# Fitting a nanobody to Rpo6

How can a protein loop grip a surface that mixes exposed backbone, greasy side chains and charges of both signs? Rpo6, a DNA-directed RNA polymerase subunit from Thermoprotei, poses this problem where its helices meet its strands. The binder here is a nanobody, numbered sequentially along its chain. All structures, and all verdicts on binding, come from computation rather than measurement.

Target sequence: MKDNIISHIKKAEVRYGPLRLTRYEKARIIAARALQLDLGAIPLIDVSKLPKDPVEIAKEELRSGVLPFTLIRRLPNGNEEMIPVAKLIELEKKLFGFVEF

Starting nanobody: QVQLVETGGGSVQAGDSLTLSCAASERISSFDRMGWYRQVPGKEREPVAALERNGGITNYADSVEGRFTISRDNAKNTMYLRMSSLKPEDTAVYYCAAIEDLRGGTFLAYWGQGTQVTVSS

Backbone model:
Amino acid sequence: MKDNIISHIKKAEVRYGPLRLTRYEKARIIAARALQLDLGAIPLIDVSKLPKDPVEIAKEELRSGVLPFTLIRRLPNGNEEMIPVAKLIELEKKLFGFVEF
Amino acid sequence: QVQLVETGGGSVQAGDSLTLSCAASERISSFDRMGWYRQVPGKEREPVAALERNGGITNYADSVEGRFTISRDNAKNTMYLRMSSLKPEDTAVYYCAAIEDLRGGTFLAYWGQGTQVTVSS
């Protein structure tokens, strides 16, 4: 018997819930960041080759793993797990090879 | 956009008190939860105290209950953490957090830059 790679990563880095942001989580994070950008926040990435659309910029910031947000997942037992958004993006790239939207 | 600035950190002796402040650029009453977290190098950031918008409910980590008090002043748009009877074990970087409910049991935390608290024996 041996531990599989997913089991090891989940145990060490994400103890509960999926090893990537869900589509719903991604949509809410993008919306929150797009609003910040629309209100004048400075993009955290090079935007010279991107549309001047705050939603598209926010999506690329998320994909790039530069957003300084932390996700909190509340479990049915009431416990909460804190996971940096950048870490979940990193794991998604490591395990699946791309960030799905 | 919310910007959070922590102040009030410093070096003190065991048994002393400190009060941390967190000034916010947006109305703090609009967030579902405001909180204080702390992090020791090499360890995960851990919750210390939280203030829920609903009912003003407060929650504290077991290690600080009875010694720390979270509060807010909506008029000054500032959250506080009064820390008394400080112990060397309380040494950490303290972060203010504004927390938005994304629904479905998922929340998004926005962080301040942190303020160092050092408690000497």

Initially, the binder's CDR3 loop pairs its backbone with target strand residues T70, I72 and R74, and reaches helix residues Y24, R28 and I29. Each step mutates the best design so far, the incumbent.

## Step 1: D101Y

Would D101Y, in CDR3, hurt binding? No, it is predicted to help, and the variant becomes the incumbent. Aspartate only grazes target R28, whereas Y101 hydrogen-bonds to it through the backbone. Binder R103 gains contact with target Y24, while T106 and F107 lose theirs with target E25 and I72. The benefit may come from how the loop settles.

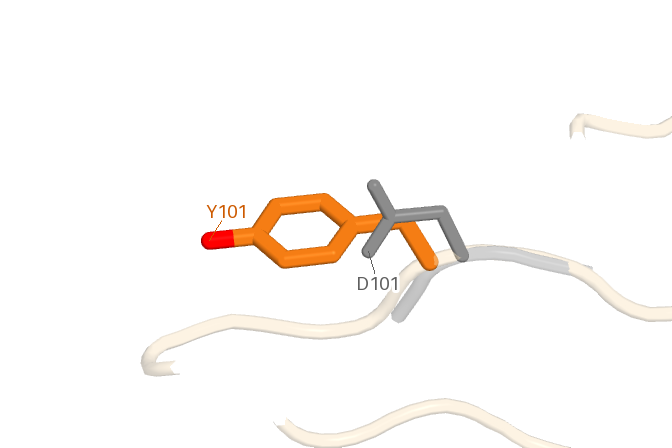
D101Y, with the old side chain gray and the new one orange; target residues, blue in these close-ups, are too distant to appear here. Each close-up shows one of several predicted models, with close polar atoms joined by dashes; the text goes by what most predictions agree on, which may be fewer bonds.

## Step 2: L102F

What happens to affinity with L102F? Predicted affinity falls sharply. In CDR3, leucine rests against target R28 while its backbone hydrogen-bonds to Y24 and R28. Phenylalanine touches R28, I29 and L71 but loses those bonds, suggesting that the ring displaces the backbone.

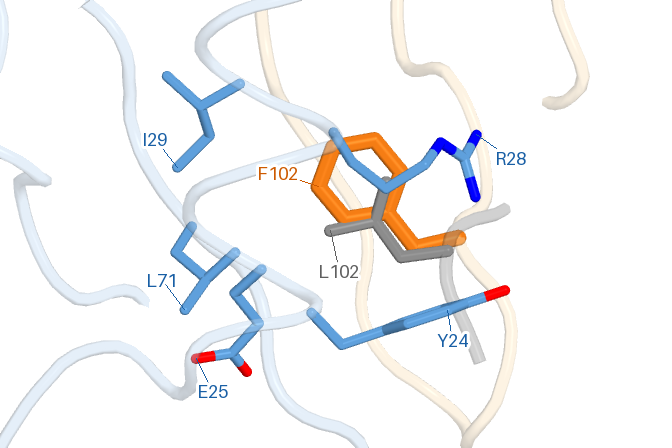
L102F with target Y24, E25, R28, I29 and L71.

## Step 3: R33Y

Where does R33Y stand against the incumbent? Far behind, by prediction. This CDR1 arginine forms a salt bridge with target E80, despite the like charge of target R74 nearby. Tyrosine cannot supply that bridge, and no reliable binding arrangement emerges.

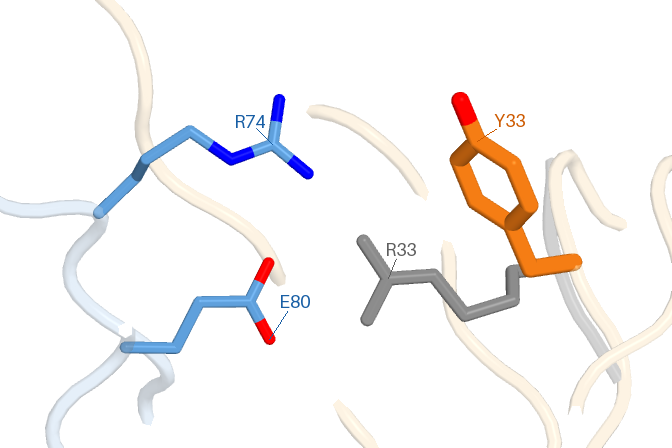
R33Y laid onto the earlier design's pose, with target R74 and E80.

## Step 4: F107L

Would F107L weaken binding? Yes, it is predicted to hurt badly. Leucine keeps this CDR3 position's backbone bond with target I72, but leans on I72 where the ring lay against R74. Binder I99 loses I72, Q1 loses target Q36, and L102 loses its hydrogen bond to target R28. A flat ring probably suits the arginine better.

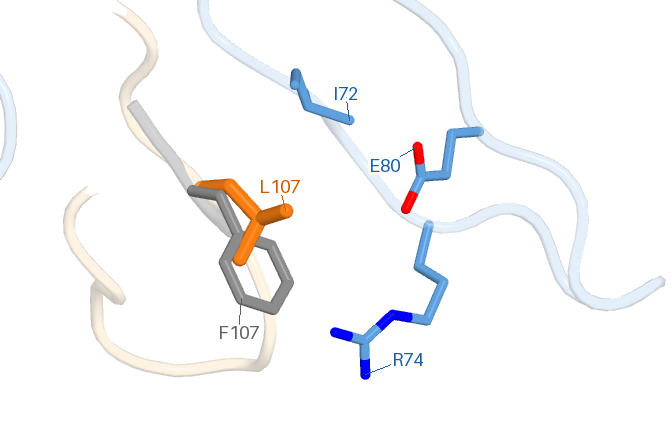
F107L with target I72, R74 and E80.

## Step 5: L108M

How does affinity respond to L108M? It is expected to fall. Both side chains reach from CDR3 to target I29 and F69, though binder Q1 loses target Q36. The contacts explain little; branched leucine may fit this greasy patch better than flexible methionine.

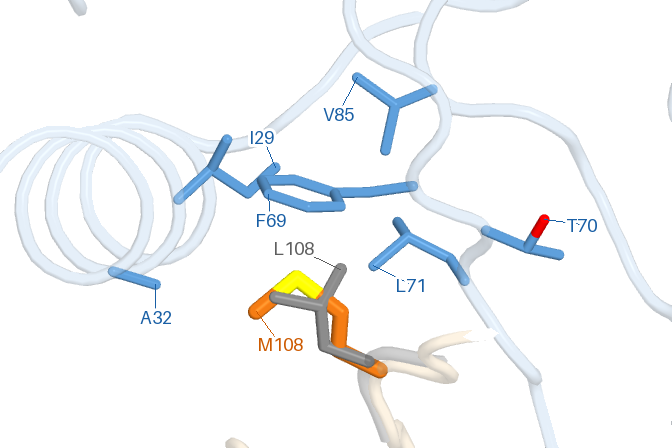
L108M with target I29, A32, F69, T70, L71 and V85.

## Step 6: Y101F

How does Y101F compare with the incumbent? It is predicted to trail far behind. Removing just the hydroxyl leaves no trustworthy model of the complex. Tyrosine's hydrogen bond to target R28 uses its backbone, so the contacts do not explain this.

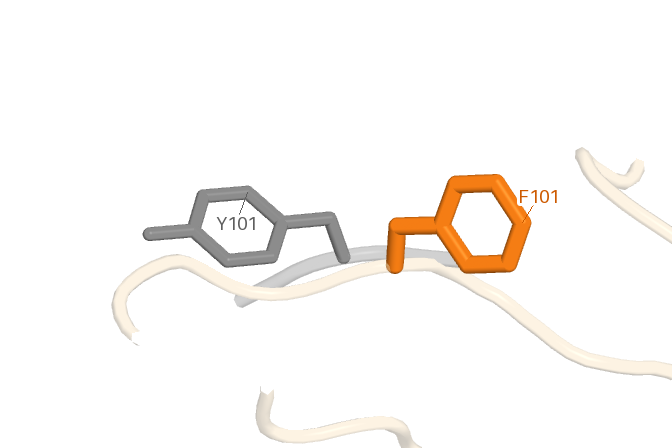
Y101F, with no target residue near enough to draw.

## Step 7: Y110V

Does Y110V harm binding? Yes, severely, according to the prediction. Tyrosine, at the end of CDR3, lies against target F69. With valine the binder has no dependable placement, perhaps because this short, branched side chain offers neither reach nor a polar group.

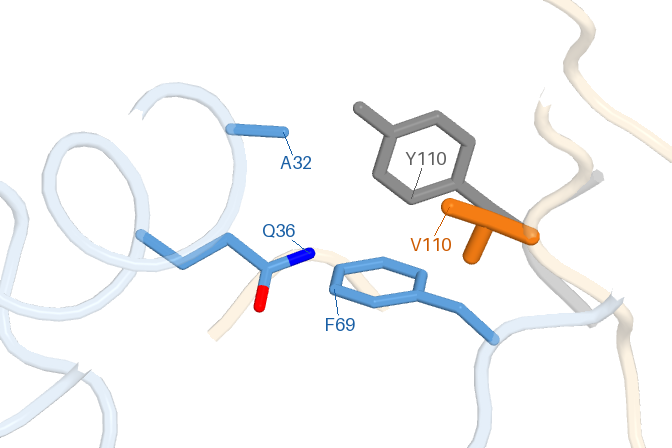
Y110V with target A32, Q36 and F69.

## Step 8: R103W

What does R103W do to affinity? Computed affinity drops steeply. Tryptophan touches target Y24 as arginine does, but its CDR3 neighbour L102 loses the backbone hydrogen bond to Y24. The bulky ring may disturb the loop.

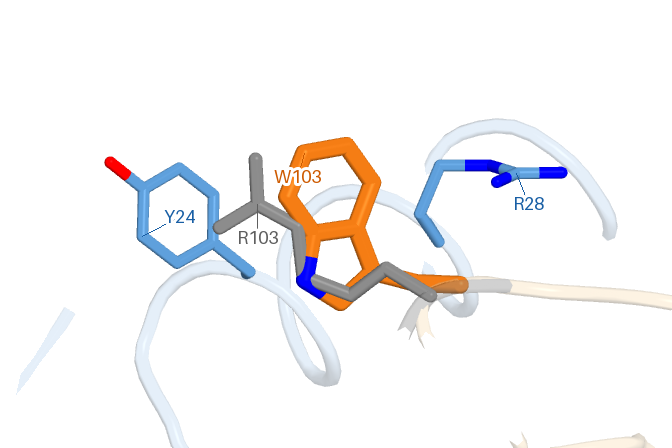
R103W with target Y24 and R28.

## Step 9: F107E

Where does F107E rank? Far below the incumbent in predicted binding. Glutamate keeps the backbone bond with target I72 and forms a salt bridge with R74, but sits near negative E80. Binder I99 loses I72, and Y101 and L102 lose hydrogen bonds to target R28 and Y24, respectively. The bridge apparently cannot repay these costs.

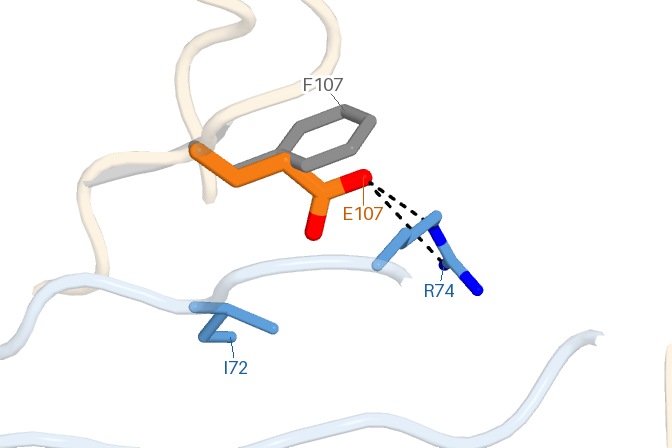
F107E with target I72 and R74.

## Step 10: R33N

Would R33N hurt binding? Yes, it is predicted to. Asparagine makes no lasting target contact, so the E80 bridge disappears, and the binder shifts. Binder Q1 moves from target Q36 to I42, Y110 gains target P68, and I99 loses target I72. The bridge may help hold the binder in position.

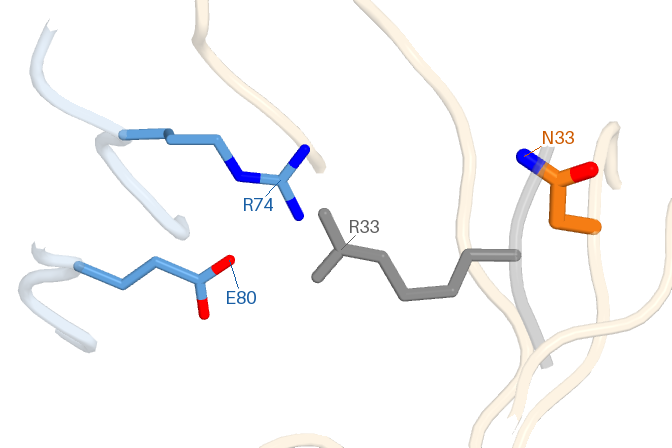
R33N with target R74 and E80.

## Step 11: Y110N

What happens to affinity with Y110N? Predicted affinity rises, and this variant, which also carries D101Y, becomes the incumbent. Asparagine keeps tyrosine's contact with target F69 and adds a hydrogen bond to Q36, where binder Q3 replaces Q1 as a neighbour. A ring is evidently unnecessary here, and the amide probably supplies the polar match that valine lacks.

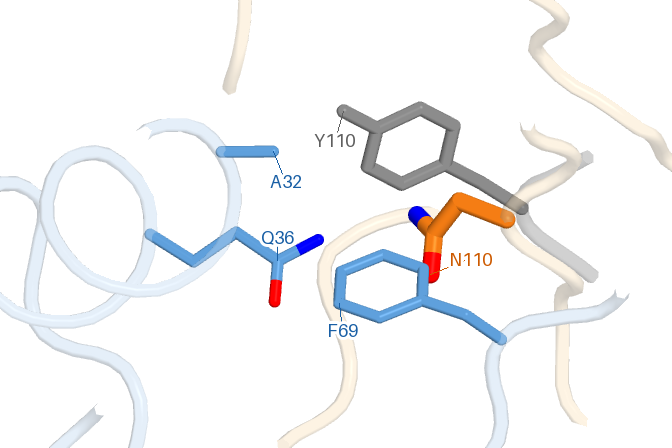
Y110N with target A32, Q36 and F69.

## Step 12: Y101W

Where does Y101W stand against the incumbent? Behind it, by prediction. Tryptophan preserves the backbone hydrogen bond to target R28, so the contacts leave tyrosine's advantage unexplained.

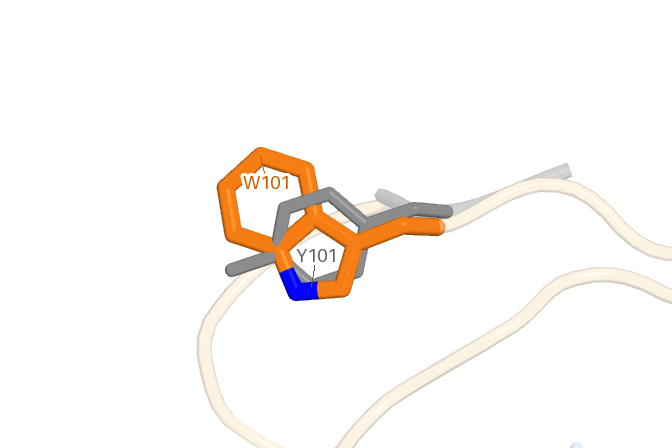
Y101W, with no target residue near enough to draw.

## Step 13: L108N

Would L108N cost binding? Yes, the predicted cost is large. Leucine nestles against target I29 and F69, whereas the asparagine variant yields no credible complex. An amide probably lacks hydrogen-bond partners in this hydrophobic patch.

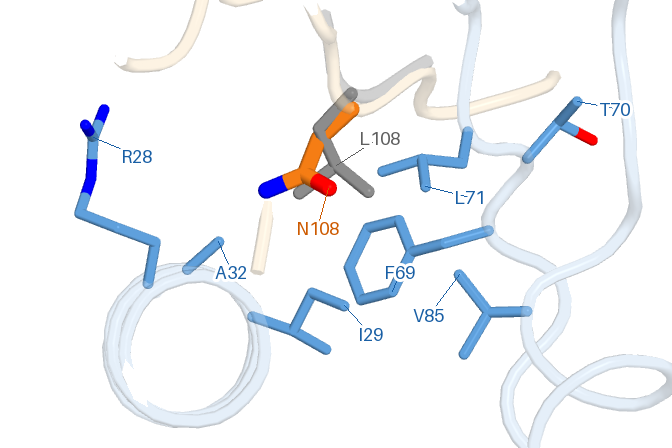
L108N laid onto the earlier design's pose, with target R28, I29, A32, F69, T70, L71 and V85.

## Step 14: F107D

How does F107D affect affinity? Modelled affinity falls. Aspartate retains the backbone bond with target I72 and replaces the ring's contact with R74 by a salt bridge. However, binder R33 loses its bridge to target E80, I99 loses I72, and Y101 loses its bond to target R28. Again, charge seems a poor substitute for the ring.

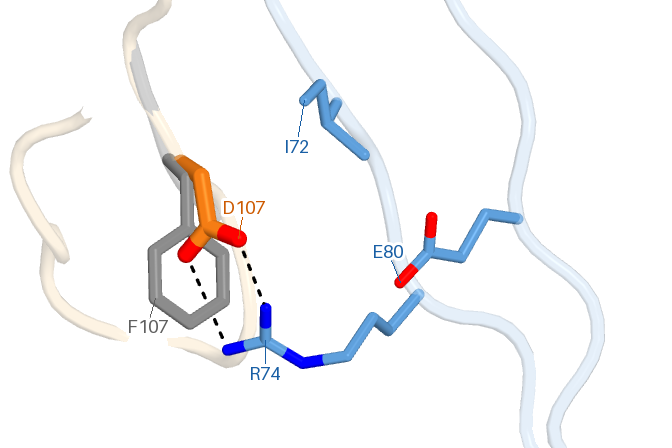
F107D with target I72, R74 and E80.

## Step 15: G105T

How does G105T compare with the incumbent? It is predicted to lag. Threonine keeps this CDR3 glycine's backbone bond with target R74, adding another hydrogen bond and side-chain contact there. Yet binder E100 loses a salt bridge with target R28, L102 its bond to target Y24, and Q3 its contact with target Q36. The loop may need glycine's conformational freedom.

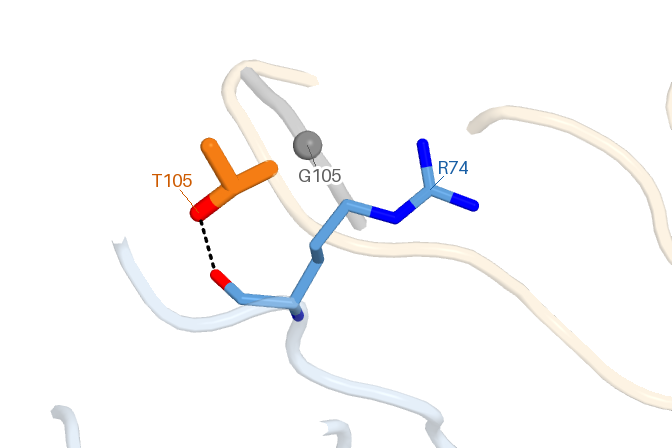
G105T with target R74.

## Step 16: R33D

Does R33D impair binding? Yes, it is predicted to hurt greatly, and no convincing placement is found. Aspartate could attract target R74, but it removes arginine's salt bridge and would probably repel that bridge's partner, E80.

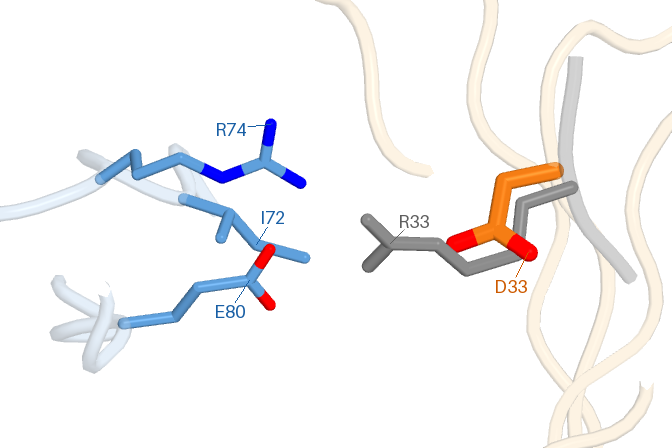
R33D laid onto the earlier design's pose, with target I72, R74 and E80.

## Step 17: F107L

What does F107L do to affinity with N110 present? Predicted affinity again falls sharply. Leucine keeps the backbone bond with target I72 and trades contact with R74 for I72, which binder I99 loses. This time G105 also loses its backbone bond with R74, suggesting that the ring supports the strand pairing.

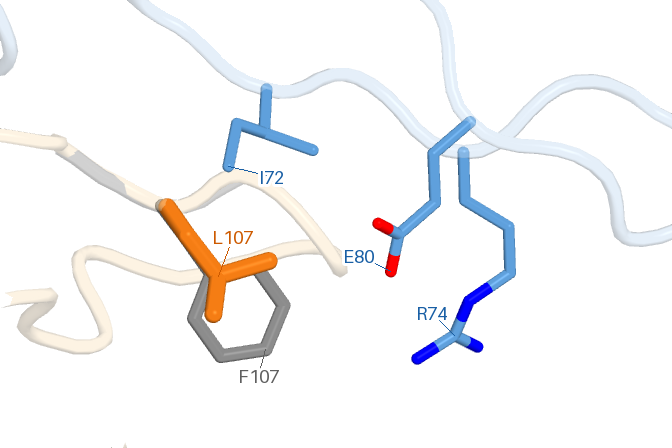
F107L with target I72, R74 and E80.

## What this target wants

The best design carries D101Y+Y110N. It is predicted to bind far better than the start, with a confidently modelled interface.

Final nanobody: QVQLVETGGGSVQAGDSLTLSCAASERISSFDRMGWYRQVPGKEREPVAALERNGGITNYADSVEGRFTISRDNAKNTMYLRMSSLKPEDTAVYYCAAIEYLRGGTFLANWGQGTQVTVSS

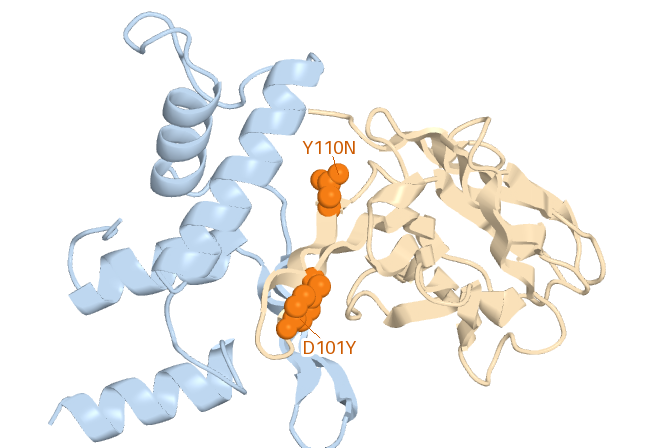
The final complex, target pale blue and binder pale orange, with the side chains changed by D101Y+Y110N as orange spheres.

The predictions favor a CDR3 whose G105, F107 and A109 pair backbones with target R74, I72 and T70. Glycine is preferred at 105, phenylalanine at 107 against target R74, and leucine at 108 against target I29 and F69. In CDR1, a long, positive R33 reaches target E80. Framework Y37 and W111, untested here, cover target M82.

Along the helices, the predictions favor leucine at binder 102, its backbone bonded to target Y24 and R28, and arginine at 103 against Y24. Position 101 prefers tyrosine, for unclear reasons, and 110 a small amide that bonds to target Q36 while touching F69.

They disfavor bulky rings at binder 102 and 103, acids or leucine at 107, methionine or asparagine at 108, valine at 110, and every tested replacement for R33. Above all, a new local contact tends not to pay when the loop loses its existing bonds.